# Mutating an antibody Fv against a peptidyl-prolyl isomerase

The target is a peptidyl-prolyl cis-trans isomerase, an enzyme that speeds rotation about the peptide bond preceding proline. The site is a patch of aromatic and aliphatic side chains bordered by loops.

Target sequence: MSSVVKMGDTVKLHYKAKAADLIIFDSSSQMDPLVFTVGDGQILPAFENALIGMKAGDKKIINLQSEEAFGPYIEELITTVDKSELPPSLEIEKEQQLQIQQPDGQILLVKVVDITDKDITFDANHPLAGKDIEFDIHLLAIV

Starting Fv: VH: QVQLQQSGPGLVKPSGTLSLTCAVSGASITGDYFWSWVRQSPGRGLEWIGGIYSRGNTLYSPSLKSRVTMSVDQPKNQFSLHLTSVTAADTAVYYCARVKYYTVYWGQGTLVTVSS VL: DIQLTQSPSSLSVSVGDRVTITCRASQAVKLFTAWYQQKPGKAPKLLLYAASFLDSGVPSRFSGSGSGTDFTLTISSLQPEDFATYYCQHGYLRWFFGGGTKVEIK

This is the structural model for those sequences.
């Protein structure tokens, strides 16, 4: 009878995490595997659920949709401004990241997503919004 | 737009029950959010207590699990914390929070003092 | 359980100084490692999530990095509004916090 991961089990594993525009976002080291109890809330629910039924030594690649990871792309964080509202010396290119000082003195990090003759469109979504995360998992042990 | 407003007694007697309520405006309590409680004391800093989904699923800190209950009142758009058998070690500022993804909305904090 | 050890526990610094705060976790997943700023009488404010991504409205003088279980928060040139207590945090729903680092005016 083989032992398989169940809810409430403590597991030891290695992982690699990739996002769409990153090669590897995060990984465990060979000397420092991740140890946690399934269902404990430390890690994303979709990651924990993917472990259910695995045996020690198993490897698995899973893809978490954005709704299971960093959340959706938020359209309300996209803003279009007239070029005349920006410093005339500012050189702006598509896909460029900029810091915009708001009236209250706070600085907003945005990406230029469109440039027309009159307007510039900025995106204030975080870099992983709307992106799927791939996890490469190697279960070492059920403790 | 989303606001969490805390209420509840600021003074609780030893061995009594600490009870706090967090009223939610700008969002529905029945949304797919984790409704969480965190406390802060000079000796322990920030400490997660637990949280609840509107459908009743709970997750509690193991160190507090035996003394904690949480509930959601859907008609009132509120969620609540009850901590029993309190001692001076439970004196802290208590915060409620709404959690989803990387986004967290915090209540204003409520100082609760456990004293005779 | 995850233990987060922050160092130093306090700093006495001047405006314009470079500040580095470290957090050592017994284990960590970068994706669920965050930094918070807290001023007296206020709730914590998220600065960085996933170890290094700035939350909206956080100035670029704040930066974060992580390698394995060692995480840092850096303020490149301290401003008057940055005198506060800083916490590292790990976990998605179940949260673990470091002990805090109080950054005070010298």
């Amino acid at each position: 009878m083989s032992s398989v991961v169940k809810m409430g089990d403590t597991v030891k594993l290695h992982y690699k995490a990739k996002a769409a525009d990153l090669i590897i976002f995060d990984s465990s080291s060979q000397m420092d595997p991740l140890v946690f109890t399934v269902g404990d809330g430390q890690i994303l629910p979709a990651f924990e659920n993917a472990l259910i039924g695995m045996k020690a030594g198993d490897k698995k690649i899973i893809n978490l949709q954005s709704e299971e990871a960093f959340g959706p792309y938020i359209e309300e964080l996209i803003t279009t401004v007239d070029k005349s509202e920006l410093p005339p010396s500012l050189e702006i290119e598509k896909e460029q990241q900029l810091q915009i000082q708001q009236p209250d003195g706070q600085i907003l990090l945005v990406k230029v997503v469109d440039i027309t003759d009159k307007d510039i469109t900025f995106d204030a979504n975080h870099p992983l919004a709307g992106k799927d995360i791939e996890f490469d998992i190697h279960l070492l042990a059920i403790v | 737009q989303v606001q969490l407003q805390q209420s509840g007694p600021g003074l609780v007697k030893p061995s009594g029950t600490l009870s706090l309520t967090c009223a939610v405006s700008g969002a529905s309590i029945t949304g797919d959010y984790f409704w969480s409680w965190v406390r802060q004391s000079p000796g322990r800093g920030l400490e997660w207590i637990g949280g609840i989904y509107s459908r009743g699923n709970t997750l509690y800190s193991p160190s507090l699990k035996s003394r904690v209950t949480m509930s959601v009142d859907q008609p009132k758009n509120q969620f609540s914390l009850h901590l029993t058998s309190v001692t001076a070690a439970d004196t802290a500022v208590y915060y409620c929070a709404r959690v989803k993804y990387y986004t967290v909305y915090w209540g204003q904090g409520t100082l609760v003092t456990v004293s005779s | 359980d995850i233990q987060l050890t922050q160092s130093p526990s306090s700093l006495s610094v001047s405006v314009g100084d470079r500040v580095t705060i470290t957090c050592r976790a017994s284990q960590a997943v970068k994706l669920f490692t965050a930094w918070y700023q807290q001023k007296p009488g206020k709730a914590p404010k998220l600065l960085l999530y996933a170890a290094s991504f700035l939350d909206s409205g956080v100035p670029s003088r704040f930066s974060g990095s992580g390698s394995g279980t060692d995480f840092t928060l850096t303020i490149s040139s301290l401003q008057p509004e940055d005198f506060a207590t800083y916490y590292c945090q790990h976990g998605y729903l179940r949260w673990f916090f470091g002990g805090g680092t109080k950054v005070e005016i010298k």

Numbering runs sequentially along each chain, without an antibody scheme. At the start, CDR-L1 covers target Tyr15, Phe25, Ile43, Leu44, Phe70 and Phe135, while CDR-L3 follows target Asp40 to Pro45. CDR-L2 reaches target Pro127 and Leu128, and CDR-H3 meets the target's stretch from Glu67 to Pro72. All structures and binding changes here are computed predictions, not measurements. Each variant is built on and compared with the reference, the best design so far.

## Light Phe53 to Asn

Light Phe53, in CDR-L2, lies against target Phe25, Pro127 and Leu128. With Asn there, the variant ranks far worse. It cannot be placed reliably on the target, but a small polar amide is probably a poor substitute for a ring among three nonpolar neighbours.

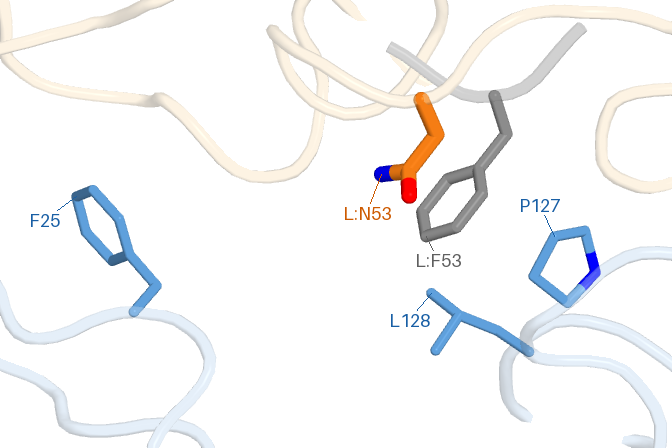
Light Phe53 to Asn, with the old side chain gray, the new one orange, and target Phe25, Pro127 and Leu128 blue. In every panel, a dashed line is a polar contact in that particular model; the text goes by what most predictions agree on, which may be fewer bonds.

## Light Lys30 to Met and Phe32 to Met

In CDR-L1, light Lys30 touches target Phe25 and Asp26, hydrogen bonding to the latter through its backbone, and light Phe32 covers target Ile43 and Leu44. The pair is predicted to strengthen binding and becomes the reference.

The pose shifts, taking light Met30 to target Tyr15, Leu34, Ile43 and Phe47, while light Met32 stays on target Leu44. A flexible, uncharged chain plausibly enters this hydrophobic cluster more easily than lysine, though neither mutation is tested alone.

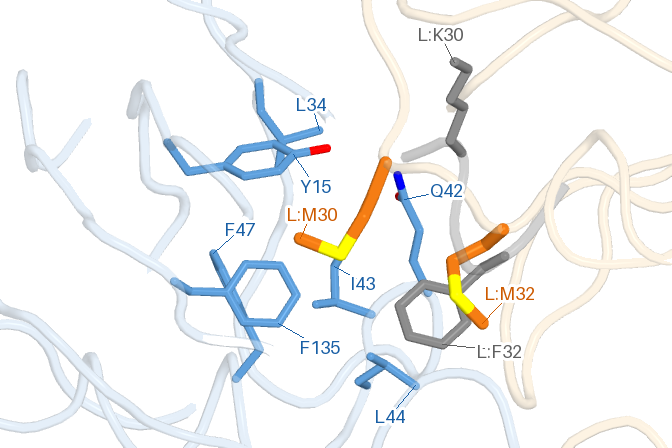
Light Lys30 to Met and Phe32 to Met near target Tyr15, Leu34, Ile43, Leu44 and Phe47, with the old binder laid onto the new pose.

## Light Leu31 to Tyr and Tyr49 to Leu

Light Leu31, in CDR-L1, now rests on target Phe25, and light Tyr49, in the framework, grazes target Phe70. The variant scores level with the reference and is not kept. In a shifted pose, light Tyr31 adds target Phe70, Phe135 and a backbone hydrogen bond to Tyr15, and light Leu49 meets target Phe70 and His126. Losses elsewhere, including light Ile2 against target Gln42, may offset these gains.

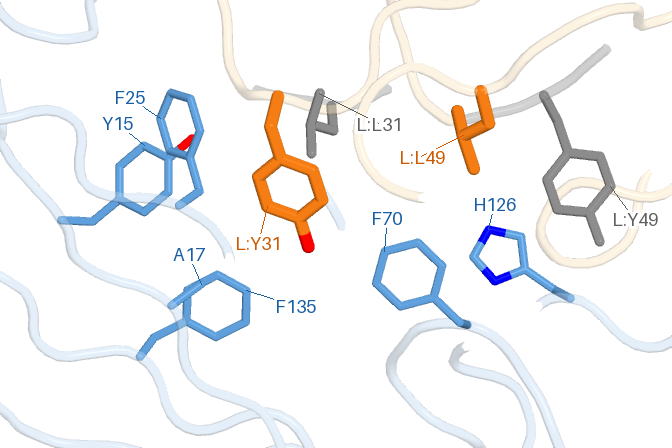
Light Leu31 to Tyr and Tyr49 to Leu with target Tyr15, Phe25, Phe70, His126 and Phe135.

## Light Met32 to Ala and Leu93 to Arg

Light Met32 contacts target Leu44, while light Leu93, in CDR-L3, pairs backbone to backbone with target Gly41. The predicted effect is negative, so the reference stands. Light Arg93 preserves the pairing, but light Ala32 loses target Leu44 and only brushes Gln42. That missing hydrophobic contact is the likelier cause.

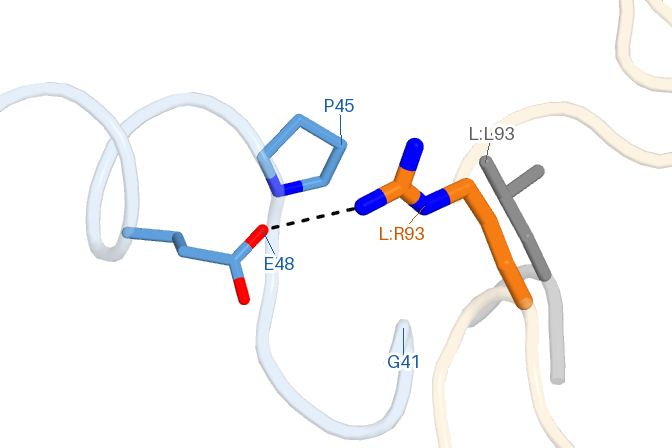
Light Leu93 to Arg beside target Gly41, Pro45 and Glu48.

## Heavy Leu59 to Gly and light Tyr92 to Trp

Heavy Leu59, in CDR-H2, leans on target Asp40. Light Tyr92, in CDR-L3, lies over target Leu44 and Pro45 and shares a backbone hydrogen bond with target Gln42. This variant scores far below the reference.

Heavy Gly59 makes no lasting contact, whereas light Trp92 adds target Ile43 and a backbone bond to Gly41. Glycine may loosen its loop, or the indole may be too bulky; the two effects cannot be separated.

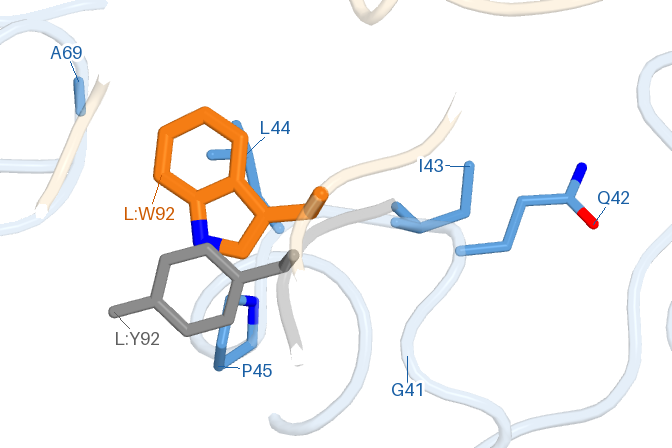
Light Tyr92 to Trp with target Gly41 through Pro45 and Ala69.

## Light Tyr92 to Phe and Arg94 to Lys

Light Tyr92 covers target Leu44 and Pro45, and nearby light Arg94 sits against target Asp40, its backbone bonded to target Gly41. Together the mutations are predicted to weaken binding greatly. Both new residues retain the old contacts, which leaves the drop unexplained. The hydroxyl, the guanidinium or both may matter.

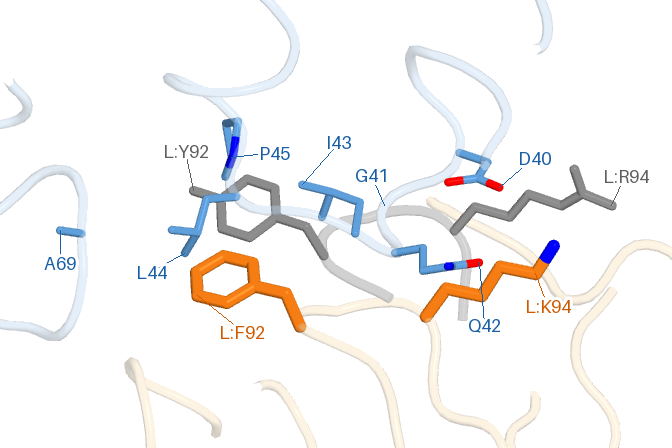
Light Tyr92 to Phe and Arg94 to Lys along target Asp40 through Pro45.

## Light Leu93 to Val

Light Leu93 touches only target Gly41. Valine is predicted to be harmless, but brings no advantage and is not adopted. The backbone hydrogen bond survives, suggesting that this position works mainly through its main chain.

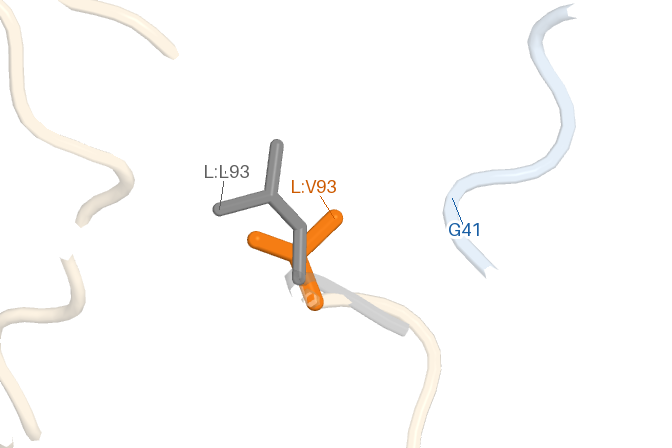
Light Leu93 to Val next to target Gly41.

## Light Tyr49 to Trp and Gly91 to Ser

Light Tyr49 and Gly91, the latter in CDR-L3, make glancing contact with target Phe70 and Gln42, respectively. The variant ranks far worse and has no dependable pose. Perhaps CDR-L3 needs glycine's small size or backbone freedom, although the larger ring could also contribute.

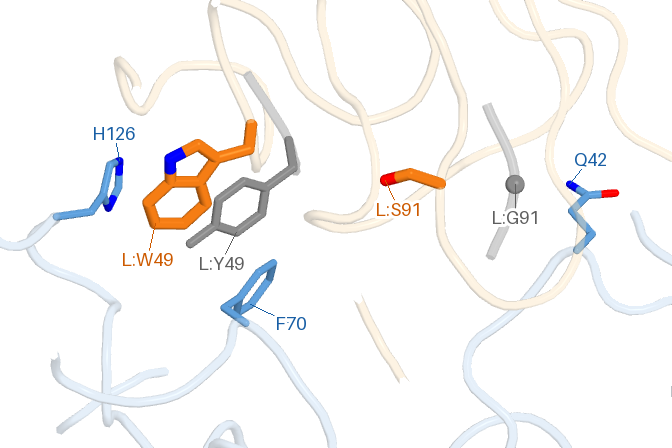
Light Tyr49 to Trp and Gly91 to Ser, laid onto the earlier design's pose, with target Gln42, Phe70 and His126.

## Light Tyr49 to Trp and Phe53 to Tyr

Light Tyr49 skims target Phe70, while light Phe53 contacts target His126 and Leu128. The predicted effect is neutral, leaving the reference in place.

As the pose moves, light Trp49 meets target Phe70, His126 and Pro127, hydrogen bonding to the histidine. Light Tyr53 reaches target Leu22 and Ile24 and bonds to the backbone of target Pro127. These new bonds may merely replace bonds to water. Tryptophan being tolerated here points to light Ser91 as the previous variant's problem.

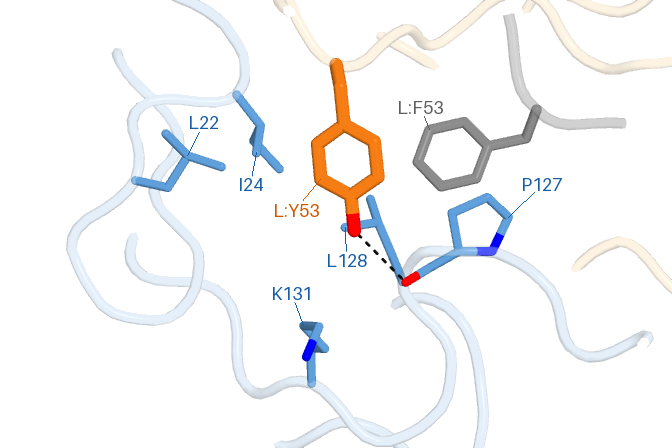
Light Phe53 to Tyr near target Leu22, Ile24, Pro127 and Leu128, with the old binder laid onto the new pose.

## Light Tyr92 to Glu

Light Tyr92 rests against target Leu44 and Pro45. Glutamate is predicted to be very harmful. It bonds to the target backbone at Gly41 and Gln42 but loses Pro45, and light Arg94 parts from target Asp40. A carboxylate probably suits neither the nonpolar surface nor the nearby acid.

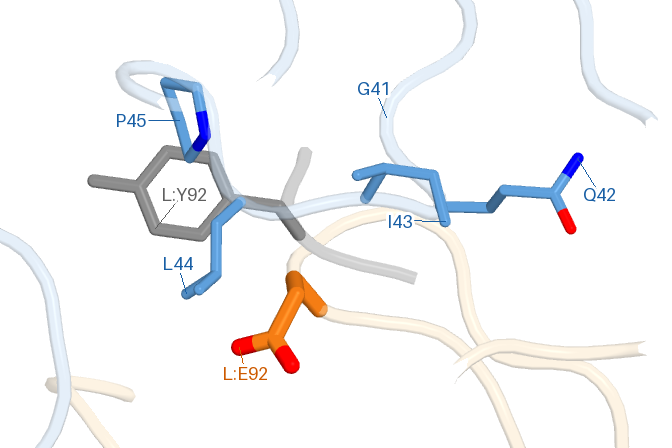
Light Tyr92 to Glu with target Gly41 through Pro45.

## Light Leu93 to Tyr

Light Leu93 contacts target Gly41 and bonds to its backbone. The tyrosine variant ranks about the same and is set aside. It keeps that bond and reaches target Pro45, again suggesting that the side chain matters little.

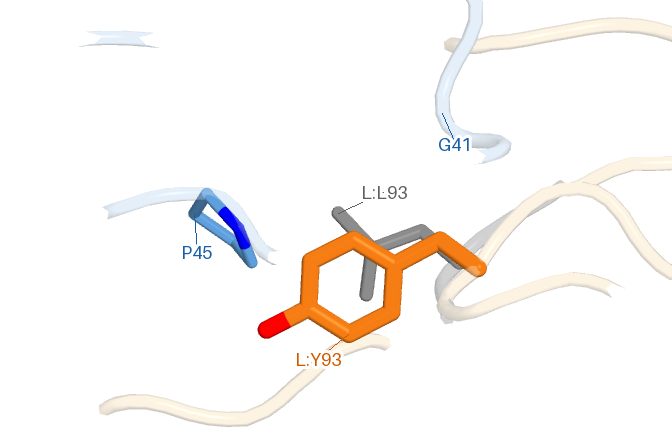
Light Leu93 to Tyr beside target Gly41 and Pro45.

## Light Leu31 to Phe

Light Leu31 has target Phe25 as its only partner. Phenylalanine scores above the reference and is carried forward. The ring meets target Tyr15, Phe70 and Phe135, and likely fills this aromatic pocket more completely than leucine does.

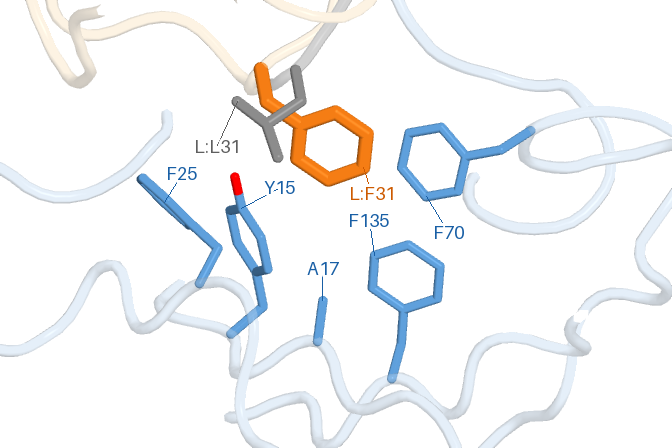
Light Leu31 to Phe among target Tyr15, Ala17, Phe25, Phe70 and Phe135.

## Light Ala51 to Gly

Light Ala51, in CDR-L2, has no persistent contact with the target. Removing its methyl group leaves the ranking essentially unchanged, and alanine stays. Glycine makes no steady contact either, presumably why the mutation matters so little.

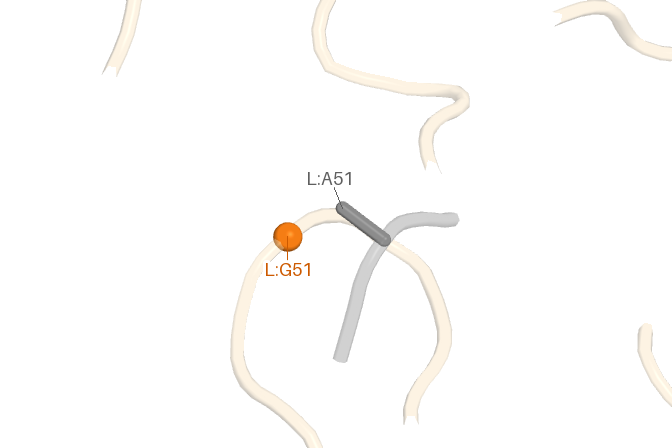
Light Ala51 to Gly, with no target residue near enough to draw.

## Light Phe31 to Tyr and Phe96 to Asp

Light Phe31 sits among target Tyr15, Phe70 and Phe135, and light Phe96, in CDR-L3, just reaches target Gln42. The pair ranks worse and is dropped.

Light Tyr31 keeps those partners and adds target Phe25. Light Asp96 falls out of contact, and light His90 loses a hydrogen bond to target Gln42. The new charge may disturb CDR-L3, though burying the tyrosine hydroxyl could also carry a cost.

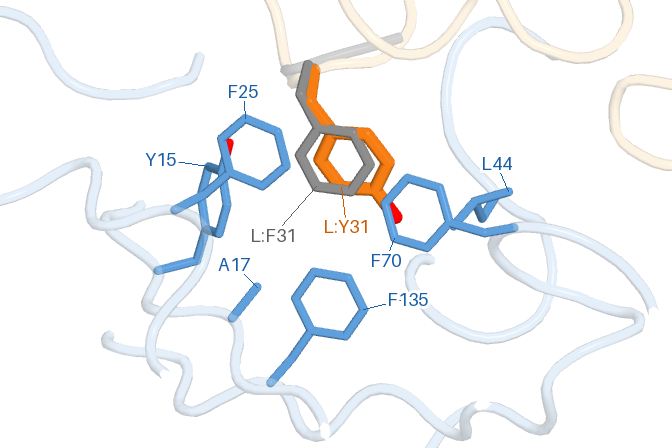
Light Phe31 to Tyr with target Tyr15, Phe25, Leu44, Phe70 and Phe135.

## Heavy Tyr102 to Phe and light Leu93 to Arg

Heavy Tyr102, in CDR-H3, touches target Ala69 and Phe70, and light Leu93 pairs with target Gly41. The predicted effect is positive, and both mutations are kept.

Heavy Phe102 stays on target Phe70, and light Arg93 holds the backbone bond. Light Arg94 regains target Asp40, and light Gly57 gains a backbone bond with target Ile107. Shedding a hydroxyl may suit the contact between rings, but the credit cannot be assigned to either mutation.

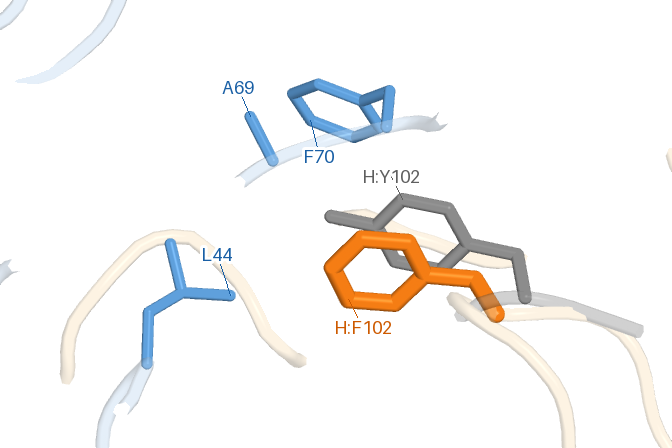
Heavy Tyr102 to Phe near target Leu44, Ala69 and Phe70, with the old binder laid onto the new pose.

## The final design and what the target wants

This last variant is the best overall and ranks far better than the start. It carries heavy Phe102 and light Met30, Phe31, Met32 and Arg93.

Final Fv: VH: QVQLQQSGPGLVKPSGTLSLTCAVSGASITGDYFWSWVRQSPGRGLEWIGGIYSRGNTLYSPSLKSRVTMSVDQPKNQFSLHLTSVTAADTAVYYCARVKYFTVYWGQGTLVTVSS VL: DIQLTQSPSSLSVSVGDRVTITCRASQAVMFMTAWYQQKPGKAPKLLLYAASFLDSGVPSRFSGSGSGTDFTLTISSLQPEDFATYYCQHGYRRWFFGGGTKVEIK

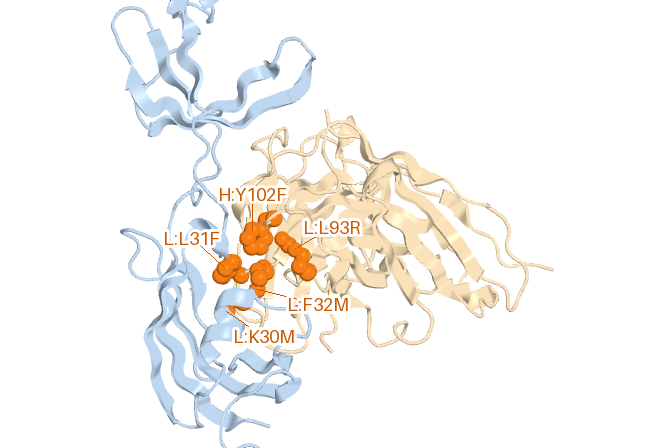
The final complex, with the target pale blue, the binder pale orange and side chains that differ from the start as orange spheres.

The predictions favor a hydrophobic CDR-L1: light Met30 against target Tyr15, Ile43 and Phe47, light Phe31 against target Phe70 and Phe135, and enough side chain at light position 32 to reach target Leu44. Around it they favor rings, at light position 53 near target Pro127 and at heavy positions 101 and 102 near target Phe70.

They also favor a CDR-L3 backbone paired with target Gly41 and Gln42, with light Tyr92 over target Pro45 and light Arg94 forming a salt bridge to target Asp40. Light position 93 accepts varied side chains.

The clearest things to avoid are Asn at light position 53 and Glu at light position 92. Heavy Gly59 and light Ala32, Ser91, Trp92, Phe92, Lys94 and Asp96 are suspect, though each is seen only alongside another mutation. Extra contacts alone do not reliably improve predicted binding.